Engineer: A lone tryptophan lies among the strands at this site on our target, the lipocalin-like domain-containing protein from Simonsiella muelleri.

The target sequence is: MVKNFTLLTLFSVLLTACGTPSTSSSNTPKNTRLTESHFLGKWLITEGSTPACQEITTFLPNRTWIISSNKSRTAGIWSFNDKTQKLTMQFTSSNLQANCEGDKLDANDFNQIKGIDAVHAVRVTPQGLFVETLDANGKPNNDSYHLQKLP

The starting nanobody is: QVQLVESGGGLVQAGGSLRLSCAASRRLTSNWELAWFRQAPGKEREFVAKISGSGGSTTYGDSVKGRFTISRDNAEYLVYLQMDSLKPEDTAVYYCAARYTGPVLAPYIPYSYWGQGTQVTVSS

A model of the two together, with the target as the first chain:
């Protein structure tokens, strides 16, 4: 029996100019050093999004960070440490409204994460950023997601 | 508000395979993370595998990596755990669990929804 493996639809498209002959094509290094300004703007959270229902995170210059989907708005504060290359996000408020799929955070669940500093390692990908949540020892804790930059 | 029911457990010889299923009482959208845990007698509950709502990210415990595969059928409200190359050490009650991760993963949200468990016994 041939099992179809579930192909993760990576929105990774190598934009190689077709018909550009000269230099050896190599992948972009993933060691690009980030600065705080790299995060500014709107990002699609690919694991939570479909074409019909987008989950968007927005990083603002005033240290405000907002996740939105339809009527749902969850907000917090963010910072990026240039020396450690770590992103820190903290949840501060939510309107607890439903997203475009009808799901909403439970008030008790939100209270458990409110005020916690979630620390992340971040690296550049061809379509944007890969974000890994870290445990207290600075190790990945099995939670990760991709951010795709929006115009 | 969600009920989870596991099935597919049983007795199998070492080296064999089983597929566990977890059925949800309603559709769990892409903002829900689903996981399998197991608990052997006298031991603490152990993480086995998890899958994102989109199915795009899977994670495995070290003891099962390469042998177990988690997958998800959103159209049928089902999560599967394919268990291959089973060992006597895999003998445990297997639990399906779910948490609402919302628009951004919040690893500090506990798994609030649990099935009753299904027994897997691997004989030598």
């Amino acid at each position: 029996m041939v099992k179809n493996f579930t192909l993760l639809t990576l929105f990774s498209v190598l934009l190689t100019a077709c018909g550009t002959p000269s230099t050896s094509s190599s992948n972009t290094p993933k060691n690009t050093r980030l600065t705080e300004s790299h995060f500014l703007g709107k990002w699609l959270i690919t694991e939570g999004s479909t074409p019909a229902c987008q989950e968007i995170t927005t990083f603002l210059p005033n240290r405000t960070w907002i996740i939105s989907s339809n009527k749902s708005r969850t907000a917090g504060i963010w910072s990026f440490n240039d020396k450690t290359q770590k992103l820190t996000m903290q949840f501060t408020s939510s309107n607890l409204q439903a997203n475009c799929e009808g799901d909403k955070l439970d008030a008790n669940d939100f209270n458990q994460i409110k005020g916690i500093d979630a620390v992340h390692a971040v690296r550049v990908t061809p379509q944007g950023l890969f974000v890994e949540t870290l445990d207290a020892n600075g190790k990945p804790n099995n939670d990760s997601y991709h951010l795709q930059k929006l115009p | 508000q969600v009920q989870l029911v596991e099935s597919g457990g049983g007795l199998v010889q070492a080296g064999g395979s089983l597929r566990l299923s977890c059925a949800a009482s309603r559709r769990l959208t892409s903002n829900w993370e689903l996981a399998w845990f197991r608990q052997a007698p006298g031991k603490e509950r152990e993480f086995v595998a998890k899958i994102s709502g989109s199915g795009g990210s899977t994670t495995y415990g070290d003891s099962v990596k390469g042998r177990f595969t988690i997958s998800r059928d959103n159209a049928e409200y089902l999560v599967y755990l394919q268990m291959d190359s089973l060992k006597p050490e895999d003998t445990a009650v297997y639990y399906c669990a779910a948490r609402y991760t919302g628009p951004v993963l919040a690893p500090y949200i506990p798994y609030s929804y649990w099935g009753q468990g299904t027994q897997v016994t691997v004989s030598s």

Analyst: Every structure and binding outcome here is a computed prediction, not a measurement. Numbering runs sequentially along each chain, without an antibody scheme. The starting nanobody has no reliable placement on the target.

Engineer: What does S30G do in the binder's CDR1?

Analyst: It is predicted to be harmless, but no improvement. Removing the serine side chain leaves the placement uncertain, so we keep the starting design.

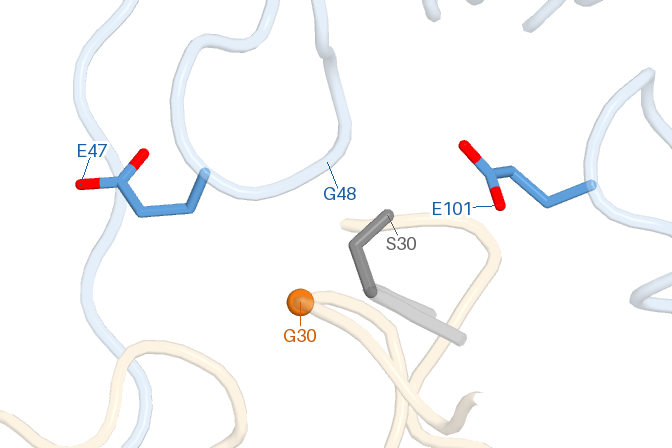
S30G near target Glu47, Gly48 and Glu101, with the old side chain gray, the new one orange and target residues blue. In every panel, a dashed line is a polar contact in that particular model; only those that persist from model to model count as bonds in the text.

Engineer: How about G56D in CDR2 with I109P in CDR3?

Analyst: The pair is predicted to be tolerated, without gain. Adding a charge and stiffening the backbone yields no dependable contacts, and neither mutation stays.

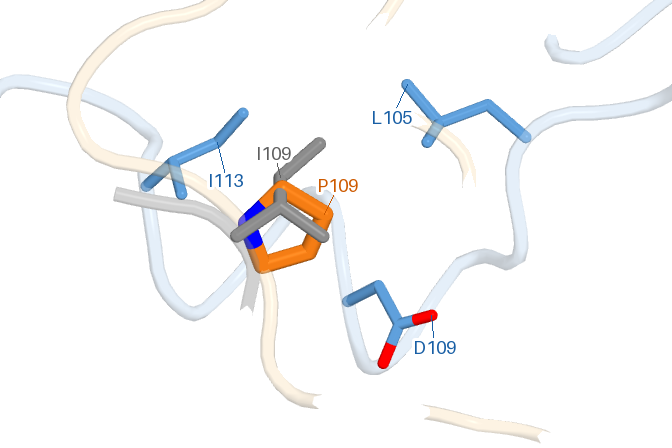
I109P with target Leu105, Asp109 and Ile113.

Engineer: And P103R in CDR3?

Analyst: Expected affinity is about the same. Arginine could in principle pair with the site's acidic residues, but no trustworthy pose emerges, so the proline remains.

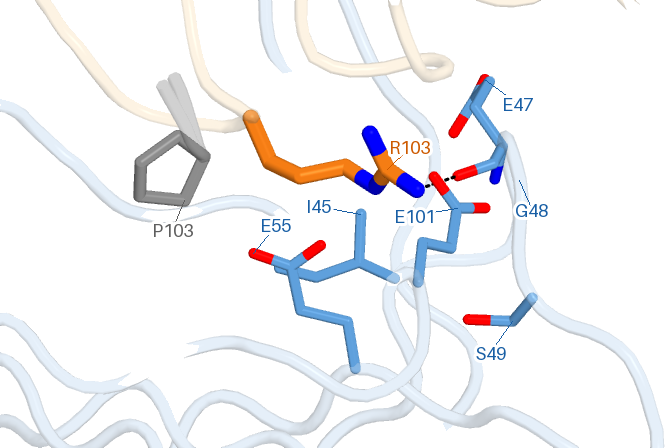
P103R near target Ile45, Glu47, Glu55 and Glu101, with the old binder laid onto the new pose.

Engineer: What about W32Y in CDR1 with A106S in CDR3?

Analyst: That mutant underperforms in silico and is dropped. The aromatic ring shrinks and the alanine becomes polar, but with both poses uncertain, contacts cannot explain the loss.

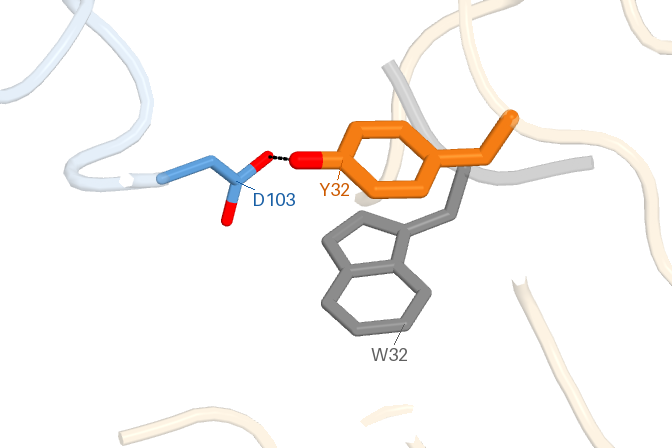
W32Y beside target Asp103.

Engineer: What happens with S30N?

Analyst: It is predicted to be neutral, like glycine there. The amide brings no convincing placement, so we keep the serine.

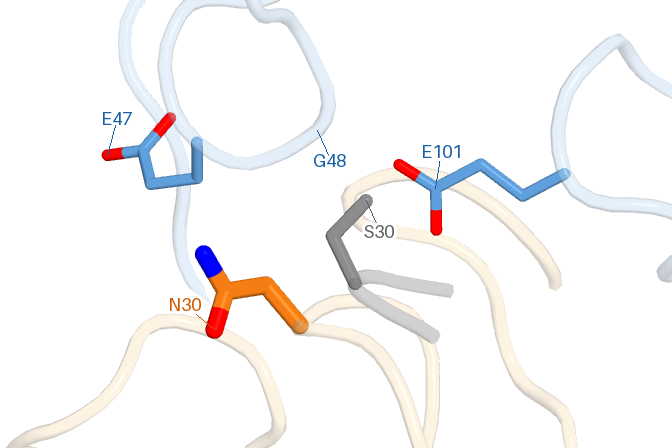
S30N with target Glu47, Gly48 and Glu101.

Engineer: Suppose we combine N31E in CDR1 with P103N and P107V in CDR3?

Analyst: Together they are expected to reduce affinity. An added acid may suit this acidic site poorly, and losing prolines may loosen the loop, but there is no reliable pose to check either idea against. The starting design stands.

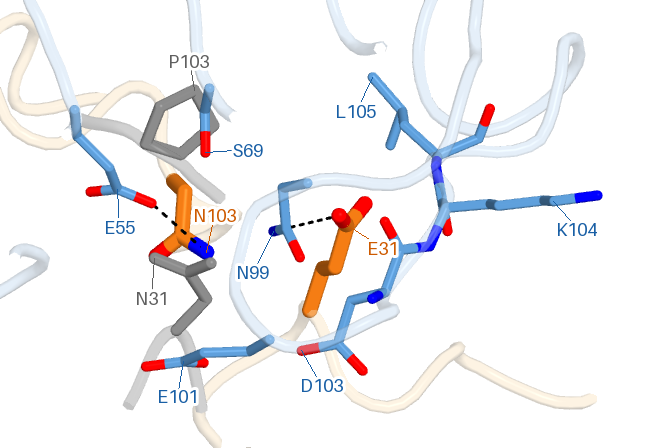
P103N and N31E with target Glu55, Asn99, Glu101 and Asp103.

Engineer: What does G102L do in CDR3?

Analyst: It is expected to enhance affinity, making this mutant the best design so far. The nanobody now has a credible placement, with Leu102 against the target's Ile67. Replacing flexible glycine with a hydrophobic side chain plausibly both steadies the loop and gives it a foothold.

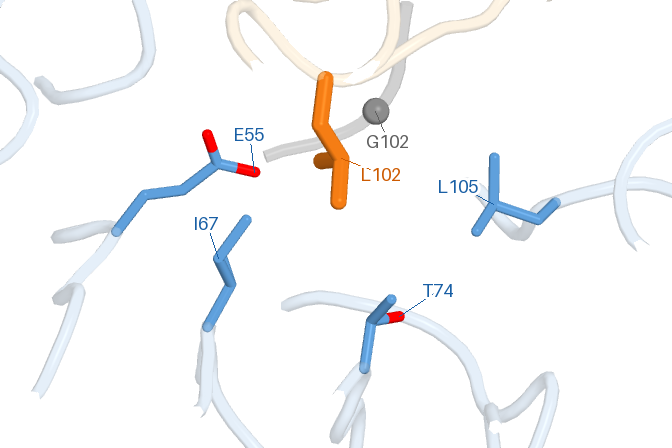
G102L with target Glu55, Ile67, Thr74 and Leu105.

Engineer: Building on that, what about L105P in the same loop?

Analyst: It is predicted to be severely damaging, and is discarded. The binder's Leu105 rests against the target's Phe91, Leu105 and Ile113, whereas with proline the placement becomes unreliable. Proline restricts the backbone and lacks an amide hydrogen, which may disrupt the loop's shape.

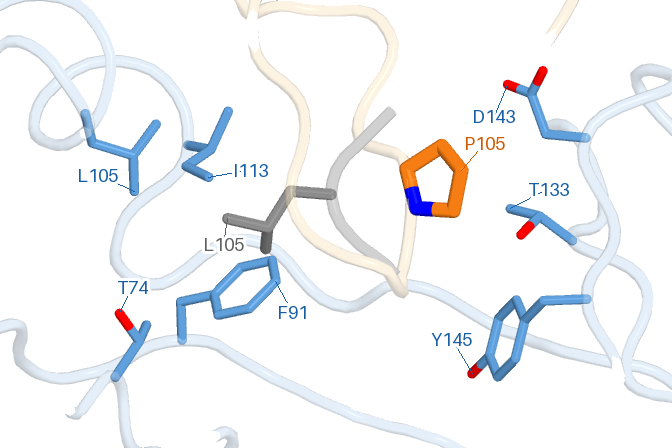
Binder mutation L105P with target Phe91, Leu105 and Ile113.

Engineer: And W32K in CDR1?

Analyst: This mutant underperforms badly in silico, so the tryptophan stays. Binder Trp32 lies against target Asp103 and hydrogen-bonds to it, while lysine leaves the pose in doubt. A complementary charge apparently cannot replace the large, rigid ring.

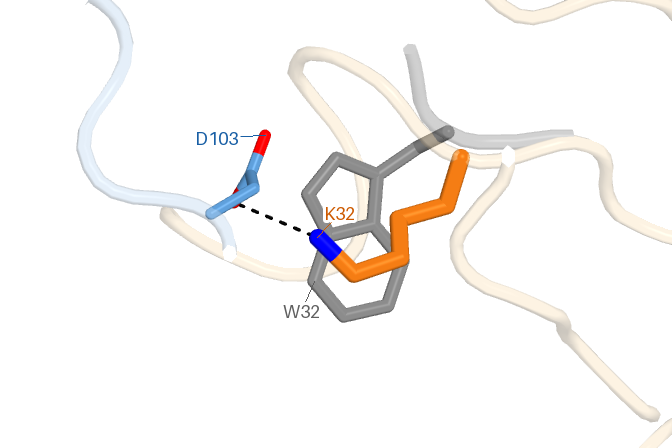
W32K beside target Asp103.

Engineer: How does T59S in CDR2 fare alongside I109P?

Analyst: The combination is predicted to be harmful and is set aside. Binder Thr59 touches target Asn142, and binder Ile109 meets target Asp109 and Ile113; the mutant has no dependable pose. Either mutation could be responsible. The earlier tolerance of I109P says little, since that design had no defined interface to lose.

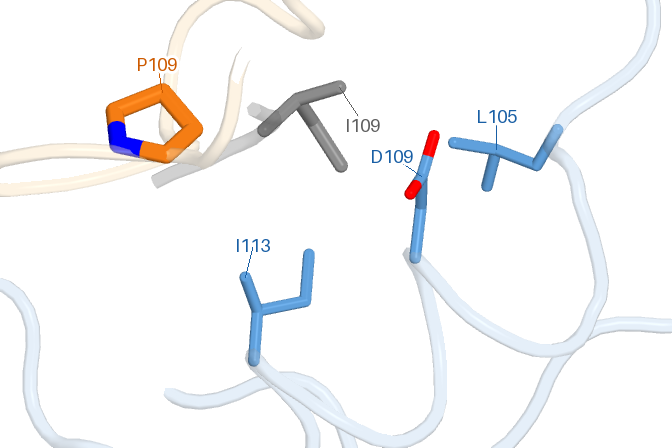
I109P with target Leu105, Asp109 and Ile113.

Engineer: What about N31R, S54A and V104F, one in each CDR?

Analyst: They are predicted to be advantageous, and all pass into the best design so far. Binder Arg31 turns asparagine's hydrogen bond with target Glu55 into a salt bridge and also bonds to the backbone of target Glu47. Binder Ala54 leans on Glu47, where serine had no steady contact.

Binder Val104 touches the target's Ile67, Met89, Phe91 and Tyr145. Phenylalanine gives up Phe91 but adds Ile45, Thr57, Trp65 (our tryptophan), His120, Val131 and Leu147, while its backbone hydrogen-bonds to His120 and Tyr145. Binder Leu102 shifts from Ile67 to Phe91. The ring appears to fill a largely hydrophobic pocket, though this mutant cannot apportion credit.

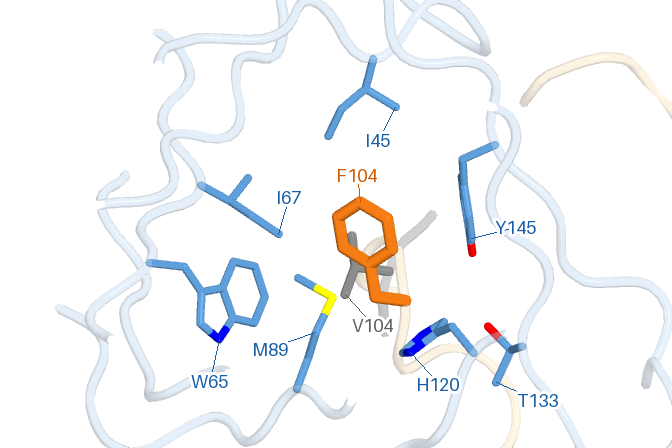
V104F with target Ile45, Trp65, Ile67, Met89, His120 and Tyr145.

Engineer: What follows from S52R in CDR2 with L105Q in CDR3?

Analyst: The mutant outperforms the best design so far in silico and replaces it. Serine had no stable partner, but the longer Arg52 reaches target Asp143 and Tyr145 and hydrogen-bonds to the backbone of target Ser144. Binder Gln105 trades leucine's contacts with target Phe91 and Ala118 for Ile113. We cannot separate their contributions, but leucine seems dispensable here, which fits a backbone explanation for proline's effect.

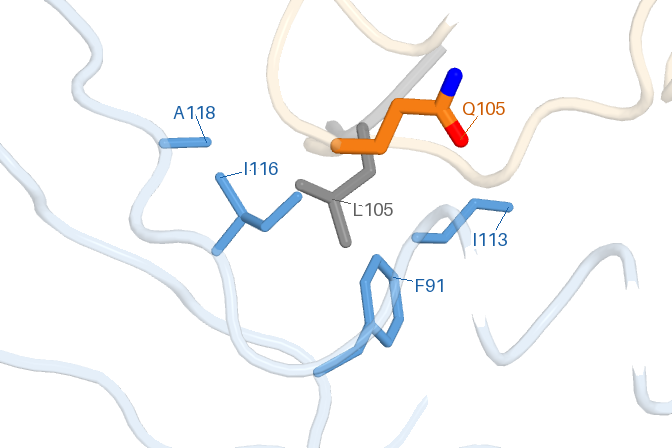
L105Q with target Phe91, Ile113, Ile116 and Ala118.

Engineer: And T29S in CDR1, together with the reversions R31N and F104V?

Analyst: They are expected to reduce affinity sharply, and none is kept. Binder Thr29 touches target Glu101 and hydrogen-bonds to target Asp103, Arg31 pairs with target Glu55, and Phe104 fills the pocket. With all of them altered, the placement becomes uncertain and no single cause can be named.

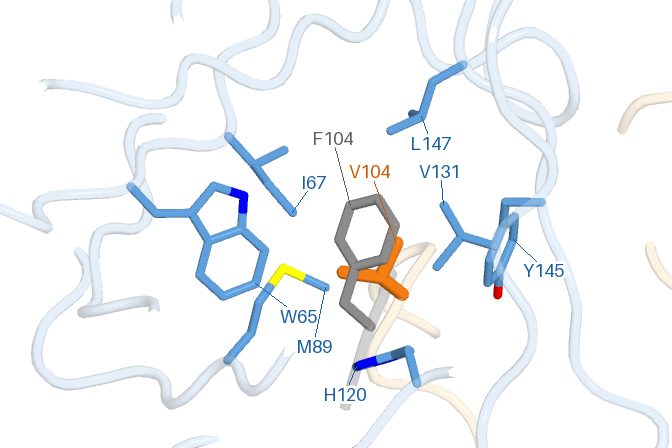
F104V with target Trp65, Met89, His120, Val131, Tyr145 and Leu147.

Engineer: What does F104A do by itself?

Analyst: It is predicted to be very harmful, so phenylalanine stays. Alanine retains only target Tyr145, losing the rest of the pocket and the backbone hydrogen bonds. Binder Arg52 also loses its bond to target Ser144. This isolates position 104 and suggests that its bulk anchors the wider interface.

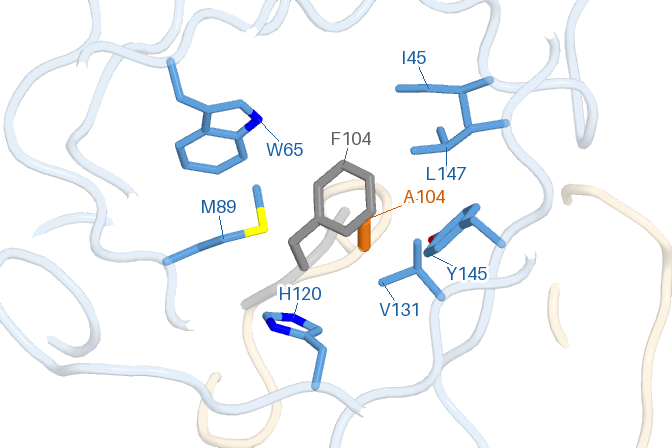
F104A with target Ile45, Trp65, Met89, His120 and Tyr145.

Engineer: How about R31S with L102G?

Analyst: That pair underperforms by a wide margin in silico and is rejected. Binder Ser31 loses the salt bridge to target Glu55 and only grazes Asn99, Glu101 and Asp103. Binder Gly102 gives up leucine's hold on target Phe91, Phe110 and Ile113, merely brushing Tyr145. Both losses could matter, though only Leu102 has shown a predicted benefit on its own.

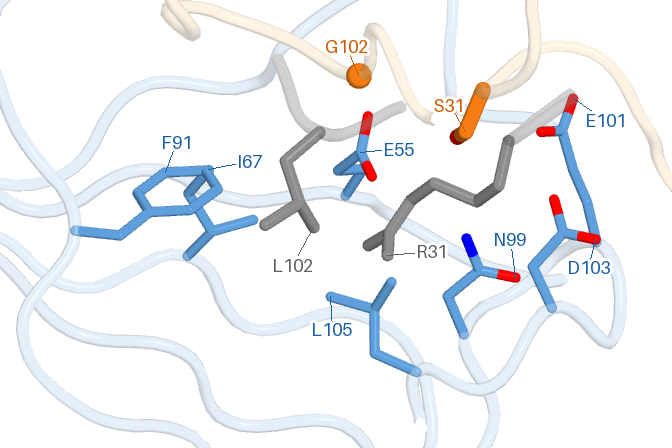
L102G and R31S with target Glu55, Ile67, Phe91, Asn99, Glu101 and Asp103.

Engineer: What about G55D and S57L in CDR2?

Analyst: Together they are predicted to be helpful, and both are kept. Where glycine skimmed target Glu47 and Gly48, binder Asp55 presses against Glu47, despite their like charges. Binder Leu57 swaps serine's hydrogen bond to the backbone of target Asn142 for close contact with that residue. Binder Ala54 gains a backbone-to-backbone hydrogen bond with Gly48, while Phe104 loses its backbone bond to target Tyr145. The loop may sit more snugly, but these mixed changes do not clearly explain the gain.

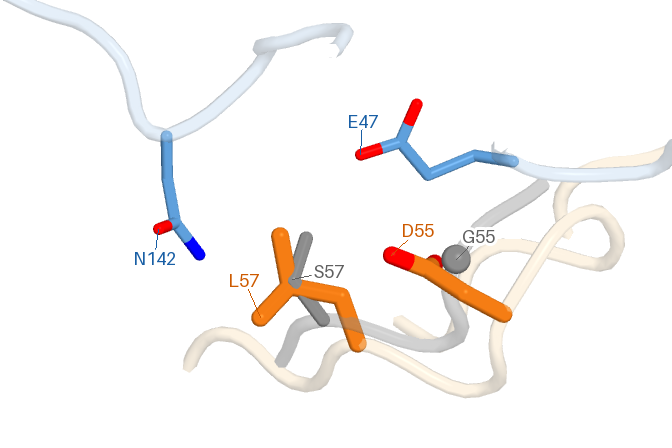
G55D and S57L with target Glu47 and Asn142.

Engineer: Which design is best overall?

Analyst: That last mutant, carrying N31R, S52R, S54A, G55D, S57L, G102L, V104F and L105Q. It far outperforms the start in silico, with a confidently predicted interface.

Its sequence is: QVQLVESGGGLVQAGGSLRLSCAASRRLTSRWELAWFRQAPGKEREFVAKIRGADGLTTYGDSVKGRFTISRDNAEYLVYLQMDSLKPEDTAVYYCAARYTLPFQAPYIPYSYWGQGTQVTVSS

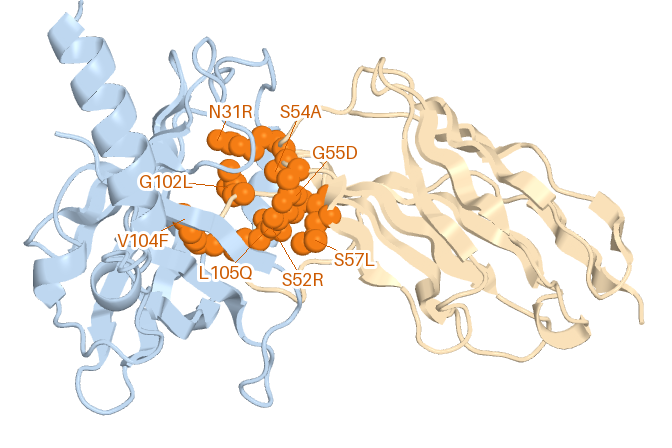
The whole final complex, with the target pale blue, the binder pale orange and side chains that differ from the start as orange spheres.

Engineer: So what does this target want from a binder?

Analyst: The predictions favor hydrophobic anchors in CDR3: a large aromatic at binder position 104 for the pocket around target Trp65, Met89 and Tyr145, and leucine at 102 against target Phe91, Phe110 and Ile113.

Around those anchors, they favor polar partners. Binder Arg31 pairs with target Glu55, Thr29 bonds to target Asp103, and Arg52 reaches the backbone of target Ser144, while CDR2 also fits against target Glu47 and Asn142. Support for these comes from combined mutations and modelled contacts, so it is less direct.

The predictions argue against stripping the side chains at binder positions 102 and 104, putting proline at 105, or exchanging Trp32 for lysine merely to match a nearby charge.